# A Nanobody Against a Pseudomonas Colicin Immunity Protein

The surface our binder covers is mostly loop, with a short stretch of strand and a pair of helical prolines. It mixes aromatic and aliphatic side chains with a few acidic ones. It belongs to a colicin immunity protein from an unclassified Pseudomonas, and the binder is a nanobody of 113 residues.

Here is the target: MKVIKLMPDYQCFPLWSLSPDSIGNVDPEELPISQELKADLISWALKYDDTLDEEYPPDSGFSSEEDEAGFNKEGEHLFERLKAELKGYVVVLK

And here is the starting design: EVQLVESGGGVVQPGGSLRLSCVASRIDISFSRMAWYRQTPGNQRDWLATIYILGGTSYADSVKGRFTVSRDNAKNTVYLQMNSLRPEDTALYYCRDDGNDYWGQGTLVTVSS

In silico complex, binder last:
């Protein structure tokens, strides 16, 4: 069974294989999904990267609760789009 | 339970070098942003270095050029190579899984003549 987790972190793709034989960070280009979804996943990851304080990472974060809520809402939409396009996979959010 | 265990601390003269290790168990650091901190008595923990999941790094100005963080995911281990050590580097050094807020117990580094 193929398992993909949607999880943002700094300076990486927001997709993670949890499949026993291929654990790790997954480039959206490796998945059988639309170019639009690939681009939107990358855009979402870059928004997360914008919250990184590279000079002092402990201060990283969204500048407001509104921005964080919007980011999370976009993530929920991406999660549903992934489930719709990525047949044959179990898609998780955690 | 998740454990981060630091080692490699000790006593070294100014200008010397040490390599710290942080071995993780019950978590897979391949999915974690990892960091090193240090603490002197009576003070908050100071951030030193971060290694991101795909290998990018950030360093505090006080250690840039002297300290190097690295990881070996196959050994579930993070390293801190400390060169050109100074007396002010004397501290208890901790590794941390930043994403999950797990801390090690610390390893003591003493830089003294």
């Amino acid at each position: 069974m193929k398992v993909i987790k949607l999880m943002p972190d700094y300076q990486c793709f927001p997709l993670w294989s949890l499949s026993p034989d291929s654990i790790g960070n997954v480039d959206p280009e490796e998945l059988p999904i639309s170019q639009e979804l690939k681009a939107d996943l990358i855009s979402w990851a870059l928004k997360y990267d914008d919250t990184l304080d590279e000079e002092y990472p402990p201060d990283s974060g969204f500048s407001s609760e509104e921005d964080e809520a919007g980011f999370n809402k976009e993530g929920e939409h991406l999660f549903e789009r992934l489930k719709a396009e990525l047949k044959g996979y179990v898609v998780v959010l955690k | 339970e998740v454990q981060l265990v630091e080692s490699g601390g000790g006593v070294v003269q100014p200008g010397g070098s040490l390599r710290l290790s942080c071995v993780a168990s019950r978590i897979d650091i391949s999915f974690s942003r990892m960091a090193w901190y240090r603490q002197t008595p009576g003070n908050q923990r100071d951030w030193l270095a971060t290694i991101y999941i795909l290998g990018g790094t950030s360093y505090a100005d006080s250690v840039k050029g002297r300290f190097t963080v690295s990881r070996d995911n196959a050994k579930n281990t993070v390293y801190l190579q400390m060169n050109s050590l100074r007396p002010e580097d004397t501290a208890l050094y901790y590794c941390r899984d930043d994403g999950n807020d797990y801390w090690g117990q610390g390893t003591l580094v003493t830089v003294s003549s």

Every structure and binding change you will see is computed, not measured. Numbering runs sequentially along each chain, rather than by an antibody scheme.

At the start, the binder's CDR1 sets Phe31 against the target's Trp16, Leu18, Ile23 and Gly24, while its Arg33 forms a salt bridge with the target's Asp9. CDR2 covers the target's loop from Asp9 to Cys12, and the framework's Trp47 rests on the target's Tyr56, Pro57 and Pro58. Each design edits the best design so far and is compared with it.

## 1. Position 54

The Leu54Phe variant is predicted to be a weaker binder than the starting design. In CDR2, leucine packs against the target's Cys12 and Asn25. Phenylalanine keeps Cys12 but trades Asn25 for Phe13, so a flat ring may fit here less well.

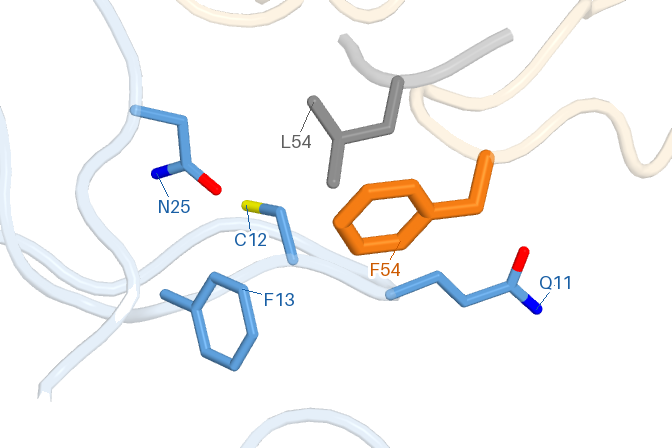
Leu54Phe beside the target's Cys12, Phe13 and Asn25, with the old side chain gray, the new one orange and target residues blue. Here and below, any dashes link polar atoms that lie close in one sampled model; the text counts only contacts that most of the models share.

## 2. Positions 31, 33, 52 and 58

A note on Phe31Tyr, Arg33Tyr, Tyr52Ile and Ser58Lys: predicted binding goes down sharply. The model cannot place this variant reliably. The edits remove the salt bridge to the target's Asp9 and the ring against its Tyr10, but we cannot single out a cause.

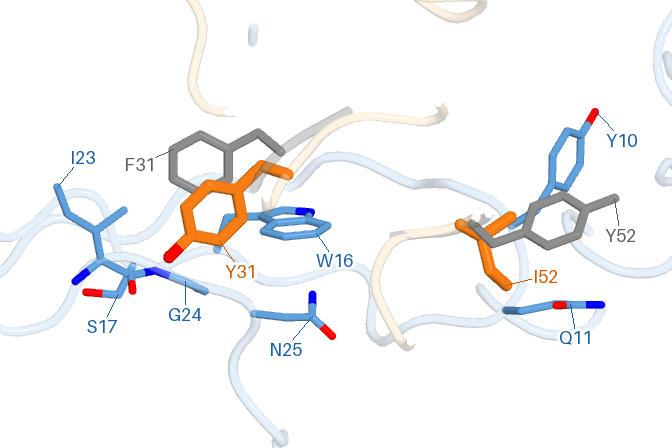
Phe31Tyr and Tyr52Ile laid onto the earlier pose, near the target's Tyr10, Gln11, Trp16 and Ile23.

## 3. Position 31

Should the binder carry Phe31Pro, its affinity is expected to hold about steady. Proline keeps only the target's Trp16. Elsewhere, the binder's Leu54 gains the target's Phe13, and its Asp61 is no longer near the like-charged Glu55, which may compensate. We keep the starting design.

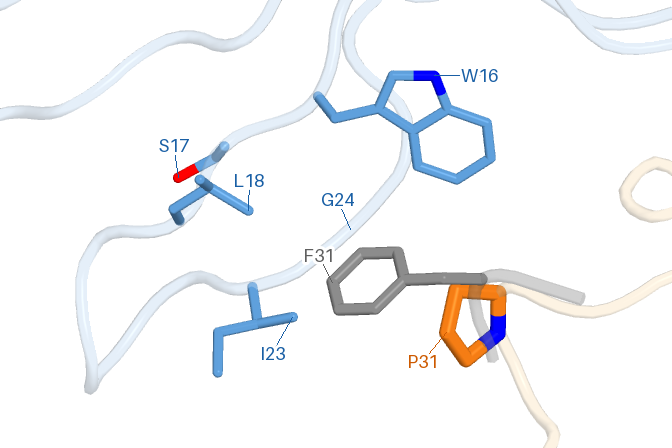
Phe31Pro with the target's Trp16, Leu18, Ile23 and Gly24.

## 4. Position 31

Given Phe31Ile, modelled binding rises. Isoleucine gives up the target's Leu18 but holds Trp16, Ile23 and Gly24. A compact aliphatic group perhaps settles here more comfortably than a ring. This becomes the best design so far.

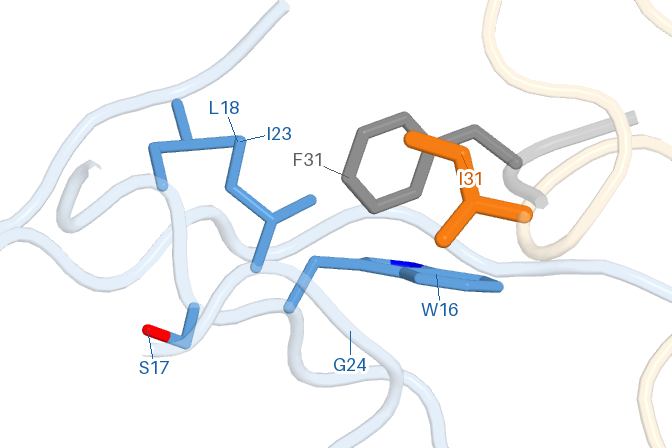
Phe31Ile with the target's Trp16, Leu18, Ile23 and Gly24.

## 5. Position 50

Thr50Lys against the best design so far: much weaker, by prediction. This CDR2 threonine only grazes the target's Pro57, and with lysine no dependable complex emerges. There may be no room for a long, charged side chain.

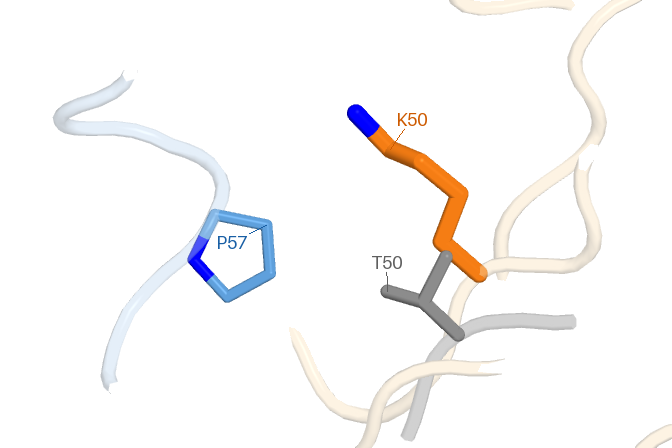
Thr50Lys beside the target's Pro57.

## 6. Positions 33, 52, 56 and 58

As I read the prediction, Arg33Asn, Tyr52Arg, Gly56Lys and Ser58Lys together are a large loss for binding. The binder's placement becomes uncertain. Adding positive charge near an acidic surface sounds reasonable, but this set also sacrifices the salt bridge and the tyrosine's packing.

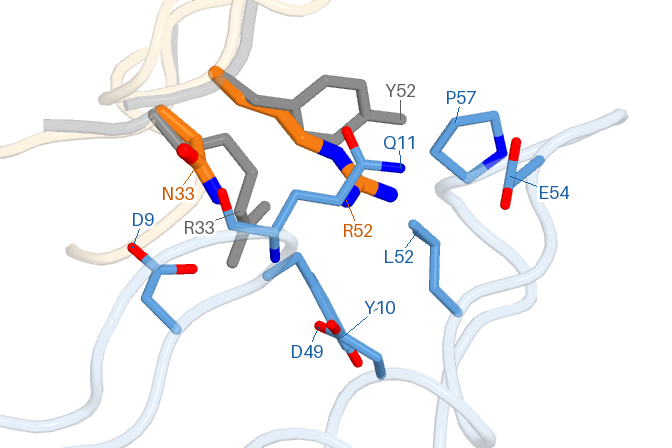
Tyr52Arg and Arg33Asn laid onto the earlier pose, near the target's Asp9, Tyr10, Gln11 and Leu52.

## 7. Positions 31, 50, 54 and 56

The variant with Ile31Arg, Thr50Asn, Leu54Phe and Gly56Ser is predicted to be a far weaker binder. Arginine keeps the target's Ile23 but loses Trp16 and Gly24, while phenylalanine spreads over Cys12, Phe13 and Asn25. The other edits remain peripheral. Charge on a greasy patch is a plausible cost, though it isn't tested alone.

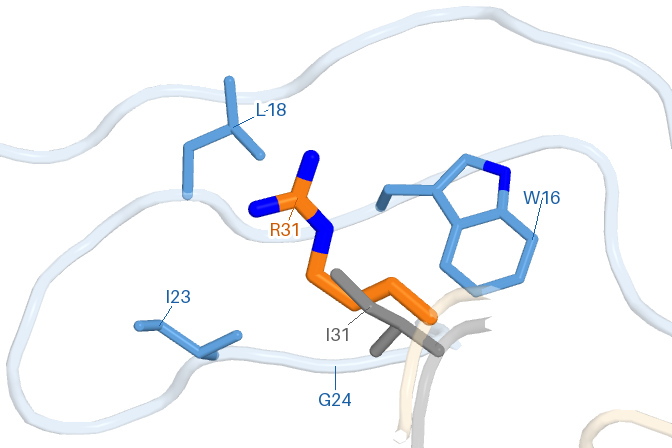
Ile31Arg with the target's Trp16, Ile23 and Gly24.

## 8. Position 54

For Leu54Ile, predicted binding goes down steeply. Leucine packs on the target's Cys12, whereas its isomer yields no trustworthy pose. Isoleucine branches right beside the backbone, so shape seems to matter beyond greasiness.

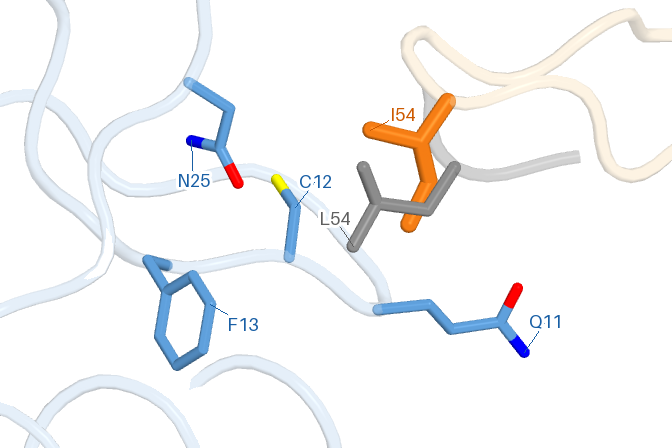
Leu54Ile with the target's Cys12, Phe13 and Asn25.

## 9. Positions 28, 52, 53 and 54

Should the binder carry Asp28Glu, Tyr52Leu, Ile53Leu and Leu54Tyr, its affinity is expected to fall a long way. The CDR2 residues covering the target's Tyr10, Cys12 and Trp16 all change at once. Without a reliable structure, we cannot apportion the loss.

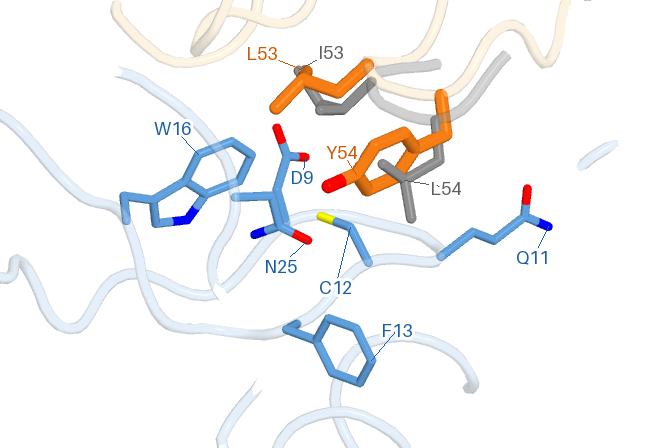
Leu54Tyr and Ile53Leu near the target's Cys12, Phe13 and Trp16.

## 10. Position 31

Given Ile31Val, computed binding stays roughly level. Valine lets go of the target's Ile23 but retains Trp16 and Gly24, which apparently suffices. Isoleucine stays for now.

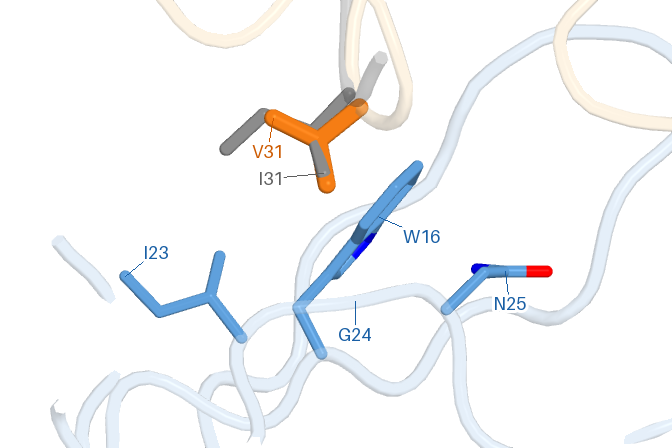
Ile31Val with the target's Trp16, Ile23 and Gly24.

## 11. Position 54

Leu54Thr against the best design so far: predicted to be much weaker. Threonine still meets the target's Cys12, but the binder's Ile31 loses Gly24, and its Ile53 shifts from Cys12 to Asp9. Like isoleucine, threonine branches early, and it may unsettle the loop.

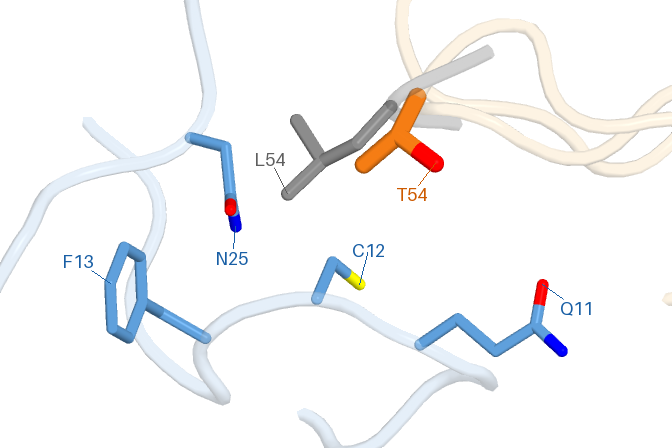
Leu54Thr with the target's Cys12, Phe13 and Asn25.

## 12. Position 53

The way I see it, Ile53Val is a predicted gain for binding. Isoleucine packs on the target's Cys12 and Trp16, and valine here only on Trp16. The contacts don't explain the gain, though a smaller side chain might ease crowding. We carry valine forward.

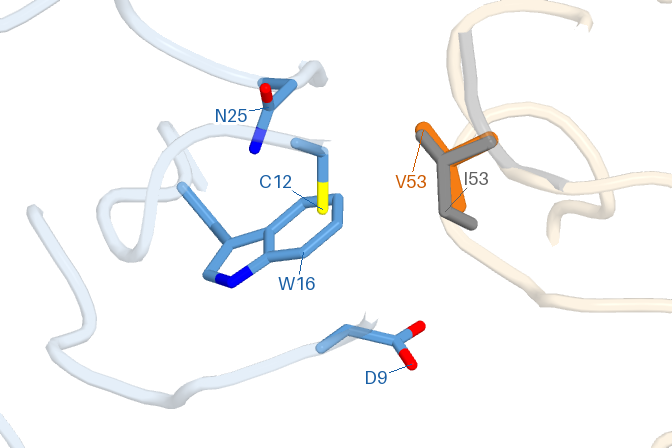
Ile53Val with the target's Cys12 and Trp16.

## 13. Position 58

The Ser58His variant is modelled as a stronger binder than the best design so far. At this end of CDR2, serine lies against the target's Pro57, while histidine packs on its Glu54. A polar ring may suit that acidic edge. We keep it.

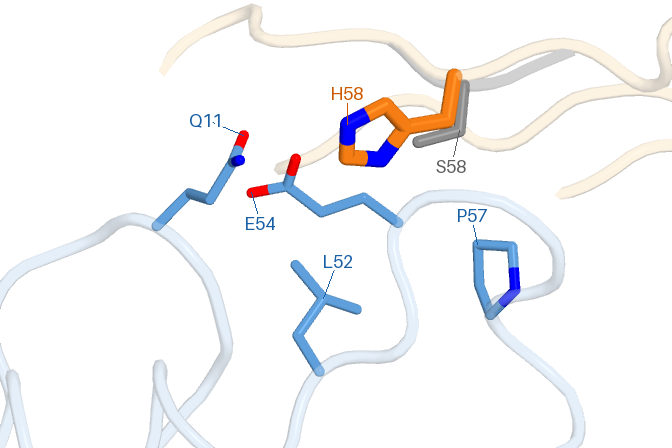
Ser58His with the target's Glu54 and Pro57.

## 14. Positions 28, 30, 31 and 99

A note on Asp28Pro, Ser30Val, Ile31Leu and Gly99Thr: predicted binding goes up. Valine packs on the target's Ile23, where serine had no stable contact, and leucine preserves isoleucine's partners. Proline skims Ile23, and the CDR3 threonine skims Asp9. Extra hydrophobic cover may help, but no edit is isolated, and all go forward.

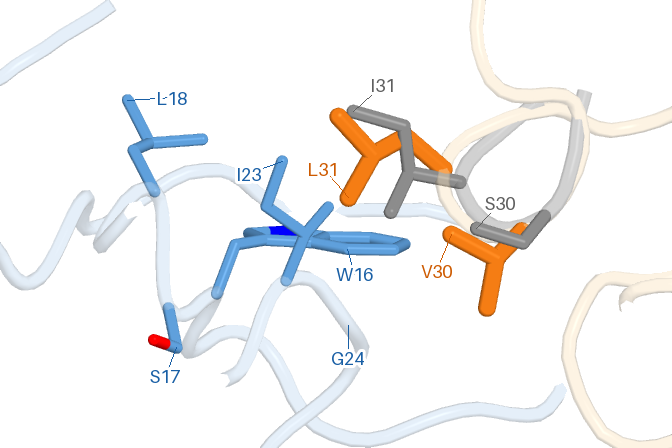
Ile31Leu and Ser30Val with the target's Trp16, Ile23 and Gly24.

## 15. Position 52

Should the binder carry Tyr52Gln, its affinity is expected to fall sharply. Tyrosine packs against the target's Tyr10, Gln11 and Leu52, which glutamine merely brushes. The binder's Val53 and Leu54 lose contacts too, suggesting that the ring helps seat the whole loop.

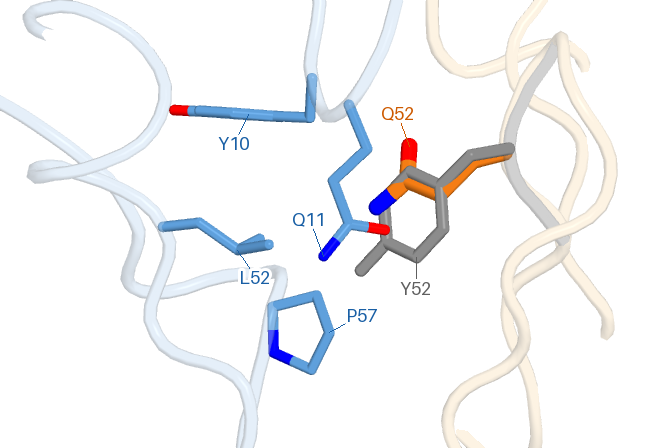
Tyr52Gln with the target's Tyr10, Gln11 and Leu52.

## 16. Position 33

Given Arg33Leu, modelled binding drops. Leucine still packs on the target's Tyr10 but cannot form the salt bridge with Asp9. That charge pair is the likely difference.

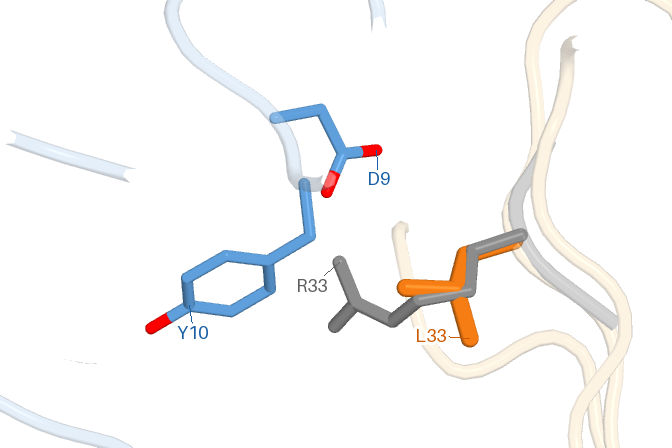
Arg33Leu with the target's Asp9 and Tyr10.

## 17. Position 58

His58Arg against the best design so far: weaker, in the model. Histidine packs on the target's Glu54, while arginine only grazes Glu54 and Pro57 and forms no salt bridge. Fit seems to count for more than opposite charge here.

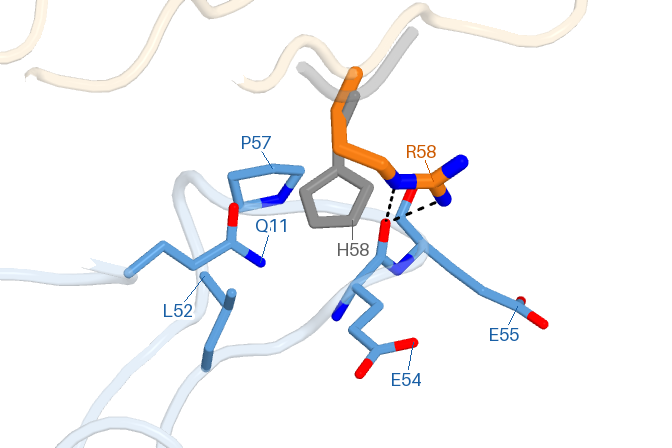
His58Arg with the target's Glu54, Glu55 and Pro57.

## 18. Positions 30, 50, 54 and 56

To my eye, Val30Ile, Thr50Val, Leu54Ile and Gly56Phe add up to a large predicted loss. The binder's Val50 and Phe56 pack on the target's Pro57 and Gln11, but its Ile30 loosens from Ile23. Its Ile54 leaves the target's Cys12, Phe13 and Asn25 for Gln11. Leu54Ile fared badly alone, so it is my main suspect.

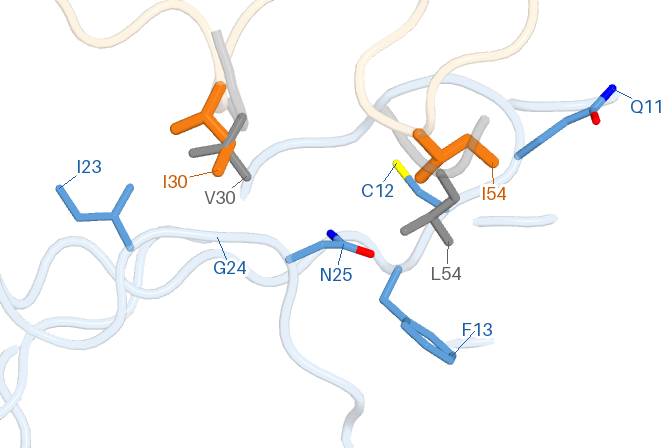
Leu54Ile and Val30Ile with the target's Gln11, Cys12, Phe13 and Ile23.

## What the predictions favor

The best overall is design 14, which carries Asp28Pro, Ser30Val, Phe31Leu, Ile53Val, Ser58His and Gly99Thr. It is predicted to bind far better than the start, with a confidently modelled interface.

Here is its sequence: EVQLVESGGGVVQPGGSLRLSCVASRIPIVLSRMAWYRQTPGNQRDWLATIYVLGGTHYADSVKGRFTVSRDNAKNTVYLQMNSLRPEDTALYYCRDDTNDYWGQGTLVTVSS

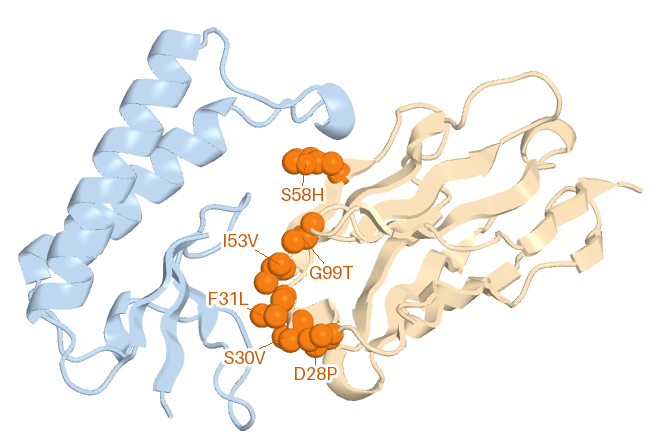
The final complex, with the target pale blue, the binder pale orange and side chains that differ from the start as orange spheres.

So what does this target want? The predictions favor an aliphatic side chain at binder position 31, over the target's Trp16, Ile23 and Gly24, perhaps helped by valine at 30. They favor arginine at 33 to pair with the target's Asp9, and tyrosine at 52 against its Tyr10, Gln11 and Leu52. Around the target's Cys12, they prefer valine at 53 and leucine at 54, and beside its Glu54, histidine at 58. The binder's Trp47 covers the target's prolines at both start and finish, but is never varied.

They argue against lysine at 50, arginine at 58, and giving up the salt bridge or the ring at 52. At 54, avoid phenylalanine and especially the early-branching isoleucine and threonine.